# Side-chain replacements in an antibody Fv against a bacterial thioredoxin-like fold domain-containing protein

The target was a bacterial thioredoxin-like fold domain-containing protein: MKDVILFKLTYCPHCKLALRLQEELFQAHPEWRDIPLQMIDEAEEPELANSYDYYYVPTYYVGGEKVHEGHAEREDIERVFCLAAEEPAAASVNGGQH

The starting Fv, with VH and VL each numbered sequentially, was: VH: QVQLQESGAGLVKPSETLSLTCGVAGGDRRVTLYSWIRQPPGKGLEWIGEIFDDEYSKYNPSLKSRVTISVDTSKSQFSLKLSSVTAADTAVYYCARALFVANAEPSLAYWGQGTLVTVSS VL: DIQMTQSPSILSASVGDRVTITCRASQSTDDDVAWYQQKPGKAPTLVIYDSSKLQSGVPSRFSGTESGTEFTLTISSLQPDDFATYYCQQHDDDSSTFGQGTKLEIK

Predicted starting complex, target first:
């Protein structure tokens, strides 16, 4: 699993939607609740937020890489957590026939 | 230190469109809430509307049919258009920028100096 | 739509007085208010945000409180620089509304 960082503003309409969609996705994918998630409010931690290269909120980073910036739909947030939950590439356990 | 400056025509004819631009200097690189407020001579403040980014805006219900607020982040500017003006739209127009504090409603910490727009034939 | 009713409309007071300005919301809300000071010919300046927090650079004689739908701005010992017009503002999900203003005049 990779760490997820979310930059947000609590009273931003785009961020309110993202957090609601995120919770809906966690209800559909309970295992995603185990993914390390750090939520950073840029009004509370402006210096930390300024050290990252983004402009719009919400912004999601996965494993230190920006995956989404700005208004997010369900599919965008689903992609974030799918990437964070992915295992390293694995060899097929069915290398032949059953 | 955020600085805001209104600009645009100070005289507009009835039935035409009032158009103002607010230039923003200083401040951080984060998108924030920008607002337009007006004050008719000798009267109180009236909120016209606000824009959070170029896709999310809210307007005073009494003005909504006539108002458009837009932002151009590449020029550090945001604008107001108010269509079909009458003498009732004569006012000092202010642009403003919000202060966001965690878990608090935004409040207008930064204001331009204001510009008088007169609607007269 | 929430209406904000300020009282009084005009307040006459002397230097050193304790004054209180009230703003009432037309319906109950979780929203907080901001308070602004405006001197003639100048733009408003933020005094109080989040109903009770002082904006940077504002003297500590200013304070704000809230109780239900009632919000107050208090100046504990009025100074010459405090004679101005004061406005409250609420900001909700749909819109924002200013009170009609309170002019604080020298008695």
């Amino acid at each position: 699993m990779k760490d997820v960082i979310l930059f947000k503003l609590t009273y931003c309409p785009h961020c309110k939607l993202a957090l609601r969609l995120q919770e809906e996705l966690f209800q559909a994918h309970p295992e995603w609740r185990d993914i390390p998630l750090q939520m950073i409010d840029e009004a509370e931690e402006p210096e930390l937020a300024n050290s990252y290269d983004y402009y719009y909120v919400p912004t999601y980073y996965v494993g230190g890489e920006k995956v989404h910036e700005g208004h997010a739909e369900r599919e965008d947030i689903e992609r974030v957590f799918c990437l964070a939950a992915e295992e390293p590439a694995a060899a097929s356990v069915n290398g032949g026939q059953h | 230190q955020v600085q805001l400056q209104e600009s645009g025509a100070g005289l507009v004819k009835p039935s035409e469109t009032l158009s103002l631009t607010c230039g923003v200097a200083g401040g951080d690189r984060r998108v924030t809430l920008y607002s337009w407020i007006r004050q008719p001579p000798g009267k109180g403040l009236e909120w016209i509307g606000e824009i959070f980014d170029d896709e999310y805006s809210k307007y005073n219900p009494s003005l909504k049919s006539r108002v458009t607020i837009s932002v151009d982040t590449s020029k550090s500017q945001f604008s107001l258009k108010l269509s079909s003006v009458t003498a009732a739209d004569t006012a000092v127009y202010y642009c403003a920028r919000a202060l966001f504090v965690a878990n608090a409603e935004p409040s207008l910490a930064y204001w331009g100096q204001g510009t008088l727009v007169t609607v007269s034939s | 739509d929430i209406q904000m009713t300020q009282s009084p409309s005009i307040l006459s007071a002397s230097v050193g007085d304790r004054v209180t300005i009230t703003c009432r919301a037309s319906q109950s809300t979780d929203d907080d208010v901001a308070w602004y000071q405006q001197k003639p010919g100048k733009a408003p300046t933020l005094v109080i945000y989040d109903s009770s927090k002082l904006q940077s650079g504002v003297p500590s004689r200013f304070s704000g409180t809230e109780s239900g739908t009632e919000f107050t701005l208090t100046i504990s010992s009025l100074q010459p620089d405090d004679f101005a017009t004061y406005y409250c503002q609420q900001h909700d999900d749909d819109s924002s509304t200013f009170g009609q203003g309170t002019k604080l005049e020298i008695k």

All structures and effects described here were predicted by computation, and none was verified by measurement.

## Candidate 1

Compared with the starting design, the binder carrying VH phenylalanine 100 to isoleucine and VH alanine 102 to lysine showed a predicted loss of affinity. In CDR-H3, Phe100 had rested against target Leu9, and Ala102 against target Asp41 and Glu44. The candidate could not be placed reliably on the target. Lysine might have seemed suited to those acidic neighbours, but its length, the loss of the aromatic ring, or both may have outweighed any attraction.

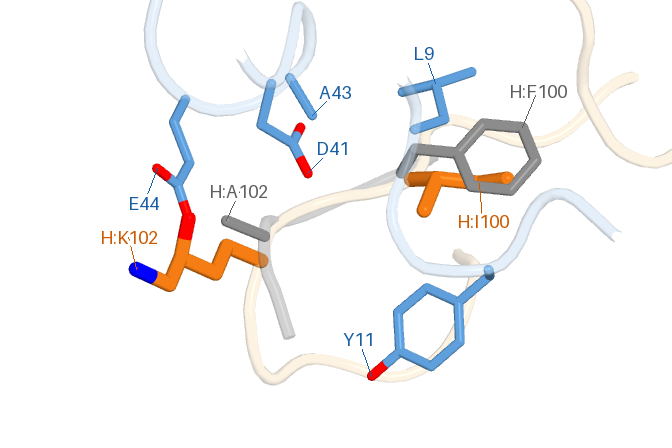
VH Phe100 to isoleucine and Ala102 to lysine, with old side chains in gray, new ones in orange, and target Leu9, Tyr11, Asp41, Ala43 and Glu44 in blue. Here and below, any dashes link polar atoms that lie close in one sampled model; the text goes by what most predictions agree on, which may be fewer bonds.

## Candidate 2

The replacements were VH arginine 30 to phenylalanine and VH aspartate 53 to serine, and the computed verdict was destabilizing for binding. VH Arg30 had lain against target Tyr54 and hydrogen-bonded to target Asn50 and the backbone of Ala49 and Tyr54. VH Asp53 had hydrogen-bonded to target His14 and contacted Tyr56. No dependable complex emerged. Phenylalanine cannot donate arginine's hydrogen bonds and serine has less reach than aspartate, so either could have contributed.

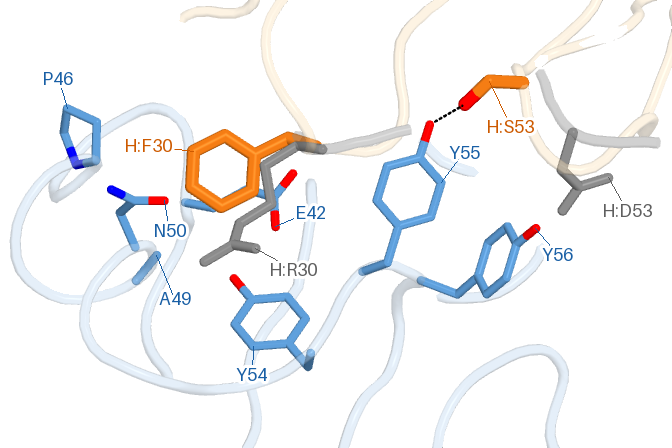
VH Arg30 to phenylalanine and Asp53 to serine, with target residues including Ala49, Asn50, Tyr54 and Tyr56.

## Candidate 3

Once VH asparagine 103 to methionine was introduced, the binder was predicted to hold the target more loosely. VH Asn103 had only grazed target Thr10, and the candidate's placement was uncertain, so the contacts did not explain the loss. The starting design remained the running best.

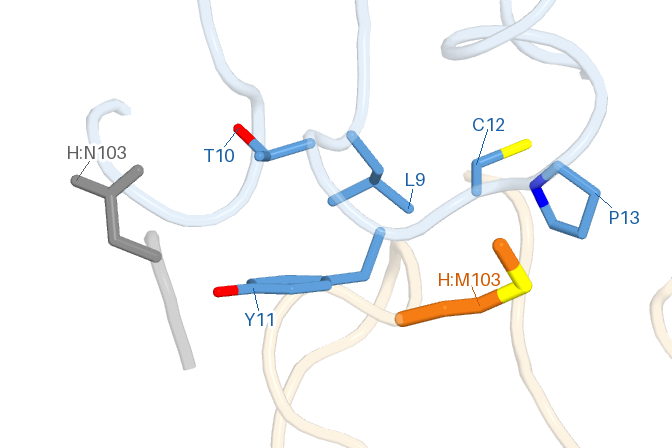
VH Asn103 to methionine, overlaid on the earlier pose beside target Leu9 through Pro13.

## Candidate 4

For VH valine 101 to arginine, the prediction was, in short, better binding. Valine had made marginal contact with target Ala43, and arginine brushed both Ala43 and Tyr11. In CDR-H2, VH Asp53 exchanged its hydrogen bond to target His14 for a hydrogen bond and packing with Tyr55, while VH Asp54 took up bonding to His14. The arginine formed no salt bridge with the target, so its benefit may have been indirect. This candidate became the running best.

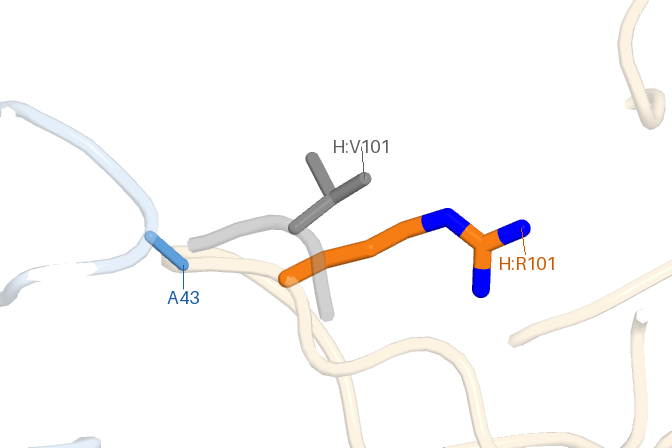
VH Val101 to arginine, with target Ala43.

## Candidate 5

Carrying VH arginine 101 to valine and VH glutamate 105 to arginine, the binder was modelled as binding far worse than the running best. VH Glu105 had leaned on target Tyr11 and formed a salt bridge with Lys16. No reliable arrangement was found for the candidate. Placing a positive charge near that lysine was plausibly unfavorable, although the effect could not be separated from undoing the beneficial VH Arg101.

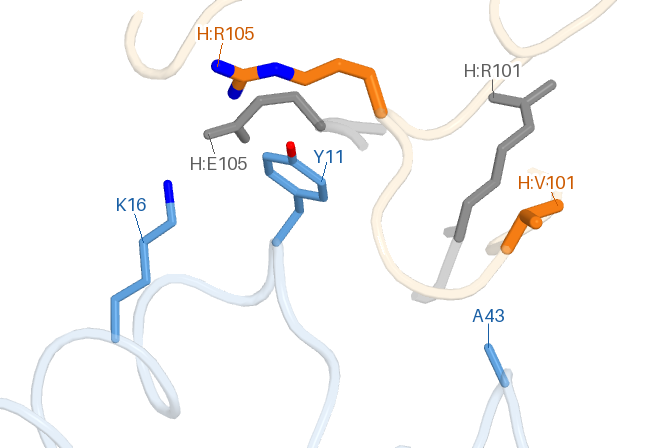
VH Glu105 to arginine and Arg101 to valine, with target Tyr11, Lys16 and Ala43.

## Candidate 6

VH aspartate 28 to serine was expected to leave binding about as it was. This CDR-H1 aspartate had made no persistent contact, and serine only skimmed target Tyr55. VH Arg30 gained a hydrogen bond from its backbone to target Tyr55, and VH Ala102 gained contact with target Asp41, without evident net benefit. The running best was unchanged.

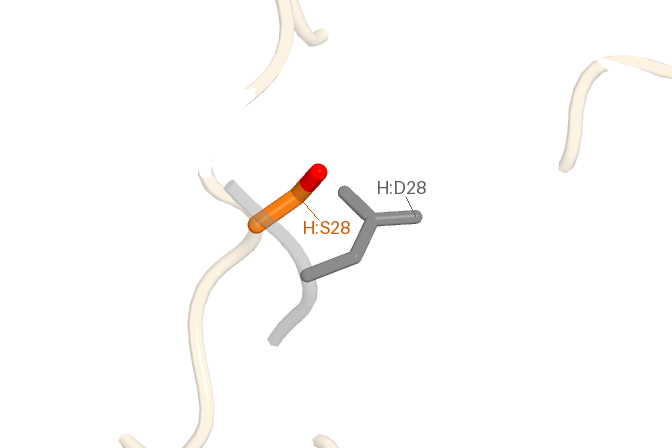
VH Asp28 to serine, with no target residue near enough to be drawn.

## Candidate 7

Relative to the running best, the binder with VH arginine 30 to asparagine and VH arginine 101 to methionine showed a large predicted loss of affinity. VH Arg30 had stretched along target Glu42 and Tyr54 and hydrogen-bonded to Asn50, whereas VH Arg101 had only light contacts. The candidate had no well-defined binding mode. Asparagine was probably too short to span the same site, though the loss of VH Arg101 may also have mattered.

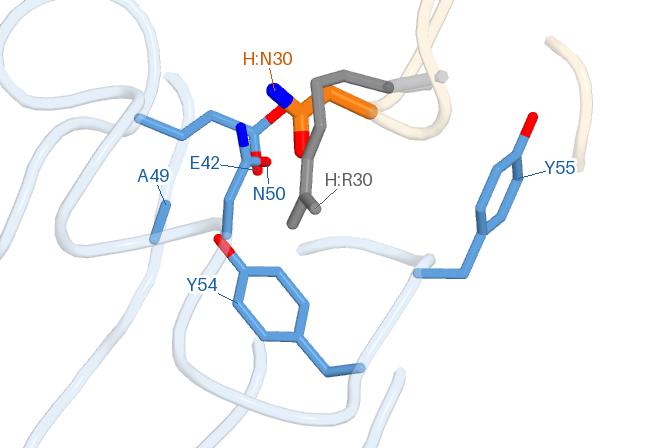
VH Arg30 to asparagine, overlaid on the earlier pose with target Glu42, Ala49, Asn50, Tyr54 and Tyr55.

## Candidate 8

The changes were VH lysine 58 to asparagine and VH arginine 101 to valine, and the predicted effect was destabilizing for binding. VH position 58 lost its faint contact with target Pro13, and VH Val101 stayed near target Ala43 but no longer reached Tyr11. VH Val31 gained packing against target Val57. The decline agreed with the earlier advantage of arginine over valine, but a contribution from VH Asn58 was not excluded.

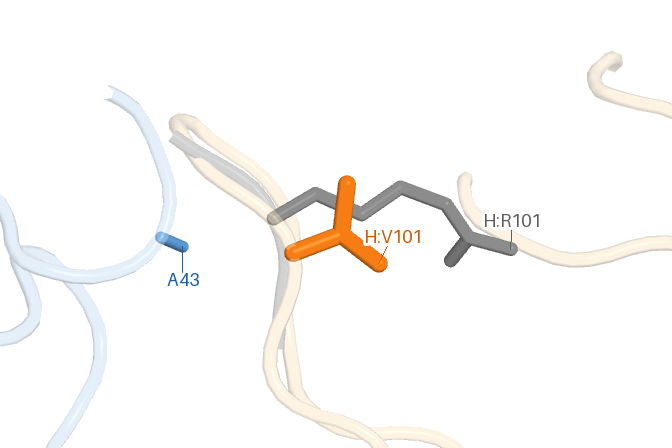
VH Arg101 to valine, with target Ala43.

## Candidate 9

With VH arginine 30 to leucine and VH alanine 104 to aspartate in place, the binder was predicted to bind more loosely, and its position on the target was unresolved. Leucine could not reproduce the hydrogen bond from VH Arg30 to target Asn50 or complement the charge of target Glu42. Aspartate also put a charge where VH Ala104 had lightly met target Tyr11. Either could have accounted for the loss.

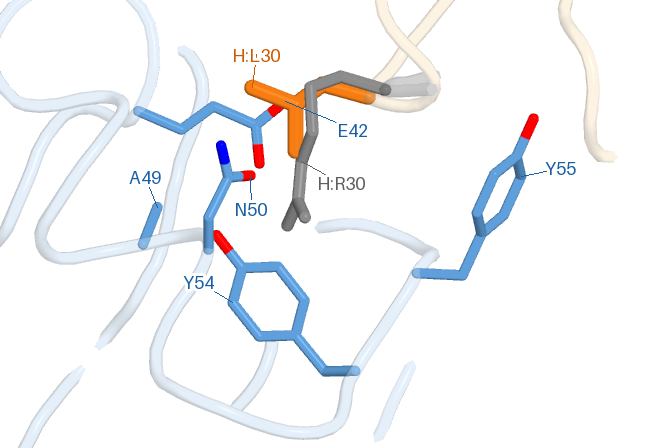
VH Arg30 to leucine, overlaid on the earlier pose with target Glu42, Ala49, Asn50, Tyr54 and Tyr55.

## Candidate 10

For VH alanine 102 to isoleucine, the prediction was worse binding. Alanine had fitted against target Glu44, whereas isoleucine sat against Ala43. The hydrogen bonds from VH Arg30 to target Asn50 and from VH Asp53 to target Tyr55 disappeared, as did contact between VH Phe52 and target Cys12. New CDR-H2 contacts with target His14, Tyr56 and His71 did not compensate. The branched side chain was perhaps too bulky, disturbing the fit of the other loops.

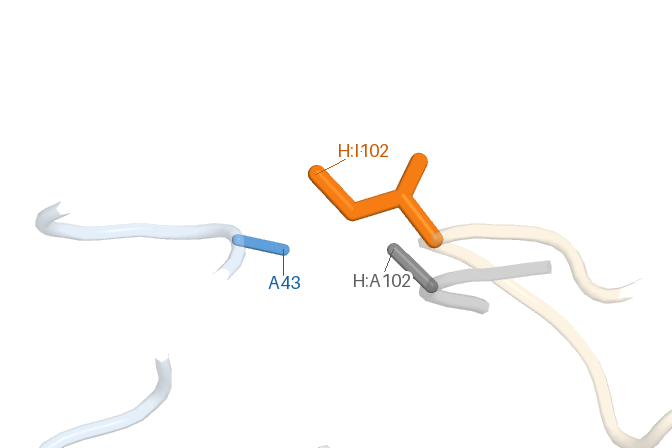
VH Ala102 to isoleucine beside target Ala43, with the old binder overlaid on the new pose.

## Candidate 11

Carrying VH arginine 29 to lysine and VH alanine 104 to valine, the binder was computed to bind far worse than the running best. The original residues had only fringed target Tyr55 and Tyr11, respectively. Although both replacements were chemically conservative, no trustworthy complex was obtained, and these slight contacts did not explain so large a loss.

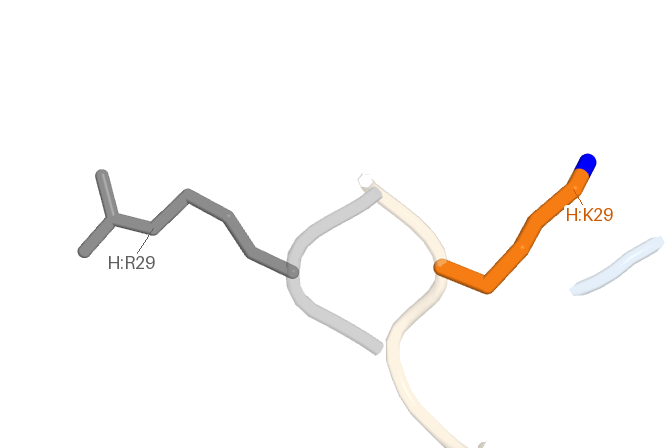
VH Arg29 to lysine, overlaid on the earlier pose with no target residue close enough to show.

## Candidate 12

VH arginine 30 to asparagine together with VH asparagine 103 to methionine was expected to weaken binding. The binder shifted on the target. VH Asn30 hydrogen-bonded to target Tyr11 in place of arginine's contacts with Glu42, Asn50 and Tyr54, and VH position 103 moved from the edge of target Tyr11 to that of Lys16. VH Arg29 formed a salt bridge with target Glu42, while VH Asp53 lost its hold on target Tyr55. The new contacts apparently did not make up for the old, and methionine had already been unfavorable alone in candidate 3.

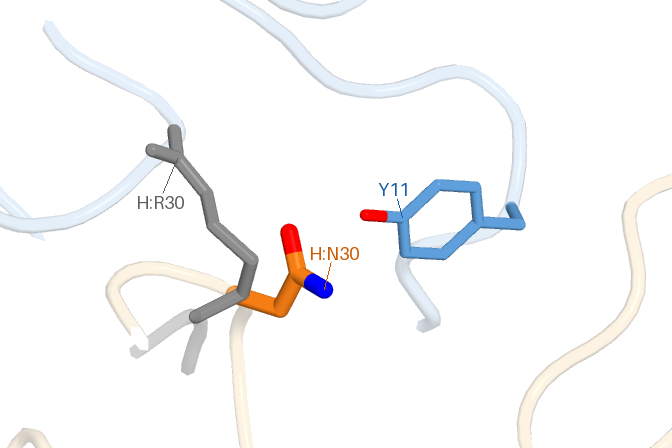
VH Arg30 to asparagine beside target Tyr11, with the old binder overlaid on the new pose.

## Candidate 13

In comparison to the running best, the binder carrying VH arginine 29 to tryptophan and VH alanine 104 to serine showed a large loss of predicted affinity. Both positions had been peripheral, near target Tyr55 and Tyr11, respectively, and the candidate could not be positioned with confidence. The contacts gave no clear cause. Candidate 4 remained the running best.

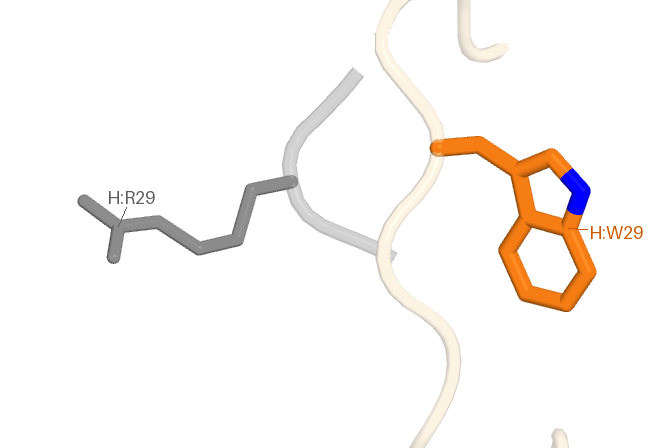
VH Arg29 to tryptophan, overlaid on the earlier pose with no target residue within drawing range.

## Candidate 14

The replacements were VH aspartate 28 to serine and VH aspartate 54 to leucine, and the computed verdict was stabilizing for binding. VH Asp54 had hydrogen-bonded to target His14 and contacted Tyr56, yet leucine made no lasting contact. VH Ser28 again skimmed target Tyr55. CDR-H1 engaged more closely: VH Arg29 met target Asn50, VH Arg30 met target Tyr55, and VH Val31 formed a backbone-to-backbone hydrogen bond with that tyrosine. Meanwhile, VH Asp53 released target Tyr55 and VH Phe52 left target Pro13.

Because serine alone had been neutral in candidate 6, the gain probably depended on leucine, alone or with serine, perhaps by letting CDR-H1 settle against the target. Both replacements were carried forward in the new running best.

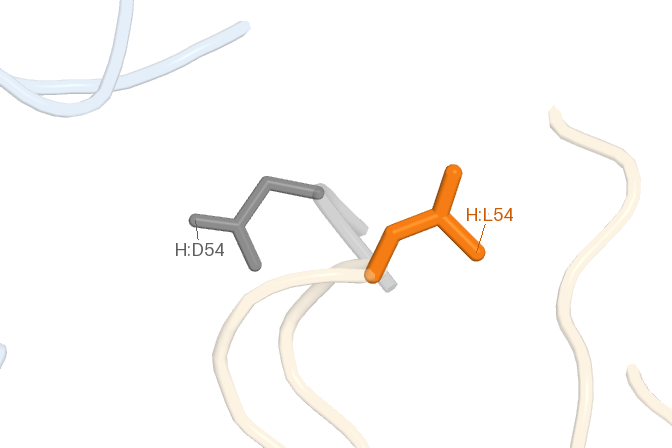
VH Asp54 to leucine, with the old binder overlaid on the new pose and no target residue near enough to be drawn.

## Candidate 15

Once VH glutamate 55 to arginine and VH arginine 101 to valine were introduced, the binder was predicted to bind far more loosely. VH Glu55 had lain just within reach of target His14 and His71, and the candidate yielded no reliable structure for comparison. An acidic side chain may have suited those histidines better than a basic one, but the removal of VH Arg101 confounded that reading.

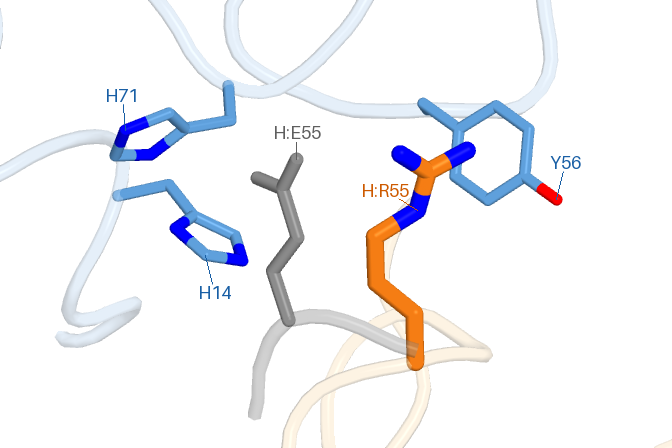
VH Glu55 to arginine, overlaid on the earlier pose with target His14, Tyr56 and His71.

## Candidate 16

For VH glutamate 55 to leucine with VH asparagine 103 to isoleucine, the prediction was much worse binding. Both replacements put hydrocarbon where polar groups had lightly touched the target, at His14 and His71 for the first and Tyr11 for the second. The binding geometry became uncertain. A preference for polar side chains at these edges was plausible, but neither position could be singled out.

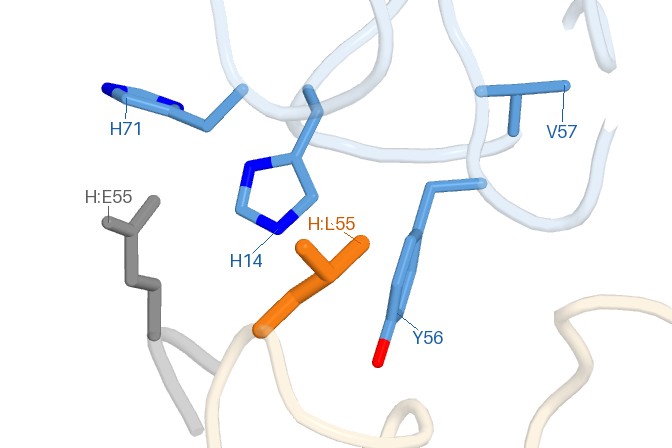
VH Glu55 to leucine, overlaid on the earlier pose with target His14, Tyr56, Val57 and His71.

## Candidate 17

Carrying VH arginine 29 to leucine and VH asparagine 103 to aspartate, the binder was predicted to bind far better than the running best. VH Arg29 had rested on target Asn50, whereas leucine made glancing contacts with Asn50, Tyr54 and Tyr55. VH Asp103, like asparagine, only brushed target Tyr11, and VH Ala102 gained packing against target Asp41. Leucine may have suited the nearby aromatic rings, or aspartate may have steadied CDR-H3, but the modest contact changes did not explain the size of the gain. The pair entered the new running best.

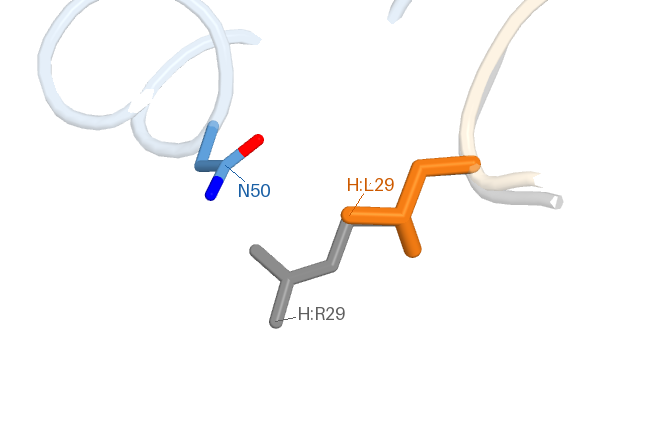
VH Arg29 to leucine, with target Asn50.

## Candidate 18

VH arginine 30 to tryptophan was expected to weaken binding greatly. VH Arg30 had nestled among target Glu42, Ala49, Tyr54 and Tyr55, forming a salt bridge with Glu42 and a hydrogen bond to Asn50. With tryptophan, no convincing complex was modelled. This single replacement isolated the position and suggested that a rigid, neutral ring could not stand in for arginine's flexible reach, charge and hydrogen bonding. It was not retained.

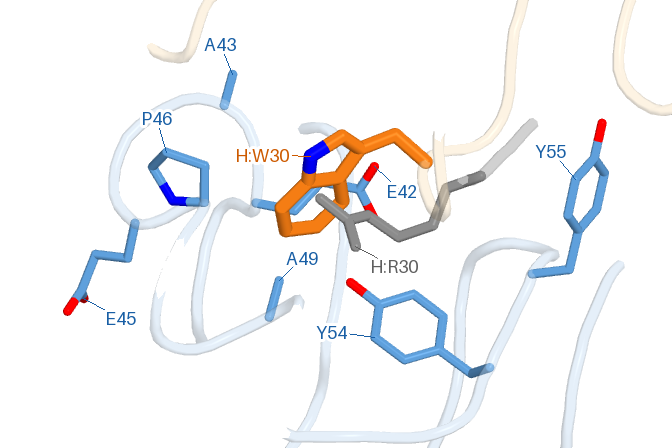
VH Arg30 to tryptophan, overlaid on the earlier pose with target residues including Glu42, Ala49, Tyr54 and Tyr55.

## Final design and predicted preferences of the target

Candidate 17 was the best overall, with a confidently modelled interface and far better predicted binding than the start. It carried VH aspartate 28 to serine, arginine 29 to leucine, aspartate 54 to leucine, valine 101 to arginine and asparagine 103 to aspartate, with VL unchanged.

Its sequence was: VH: QVQLQESGAGLVKPSETLSLTCGVAGGSLRVTLYSWIRQPPGKGLEWIGEIFDLEYSKYNPSLKSRVTISVDTSKSQFSLKLSSVTAADTAVYYCARALFRADAEPSLAYWGQGTLVTVSS VL: DIQMTQSPSILSASVGDRVTITCRASQSTDDDVAWYQQKPGKAPTLVIYDSSKLQSGVPSRFSGTESGTEFTLTISSLQPDDFATYYCQQHDDDSSTFGQGTKLEIK

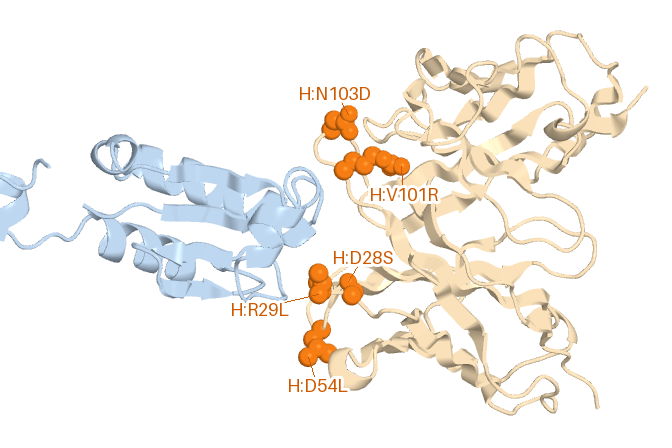
The final complex, with the target in pale blue, the binder in pale orange and side chains that differ from the start as orange spheres.

The predictions favored an interface carried by VH. In CDR-H1, they favored arginine at position 30, pairing with target Glu42 and Asn50; every candidate that replaced it fared worse. Beside it, VH Val31 held the backbone of target Tyr55. Aromatic side chains covered the region around target Cys12, with VH Phe52 also meeting His14 and Val57, and VH Phe100 meeting Leu9 and Tyr11. VH Tyr56 and Thr73 added packing against target Pro13 and Tyr55, respectively. Acidic VH Asp53, Glu55 and Glu105 faced target His14, His71 and Lys16, respectively, although none was tested alone.

In CDR-H3, the predictions favored small alanine over isoleucine at position 102 and arginine over valine at 101. The leucines at VH 29 and 54 and the aspartate at VH 103 were favorable within paired replacements, despite little direct contact. The changes to avoid, on these predictions, were removal of VH Arg30, bulk at VH 102 and hydrophobic residues at VH 103. On the weaker evidence of paired replacements, the predictions also disfavored replacing VH Ala104 or losing the acidic groups at VH 53, 55 and 105.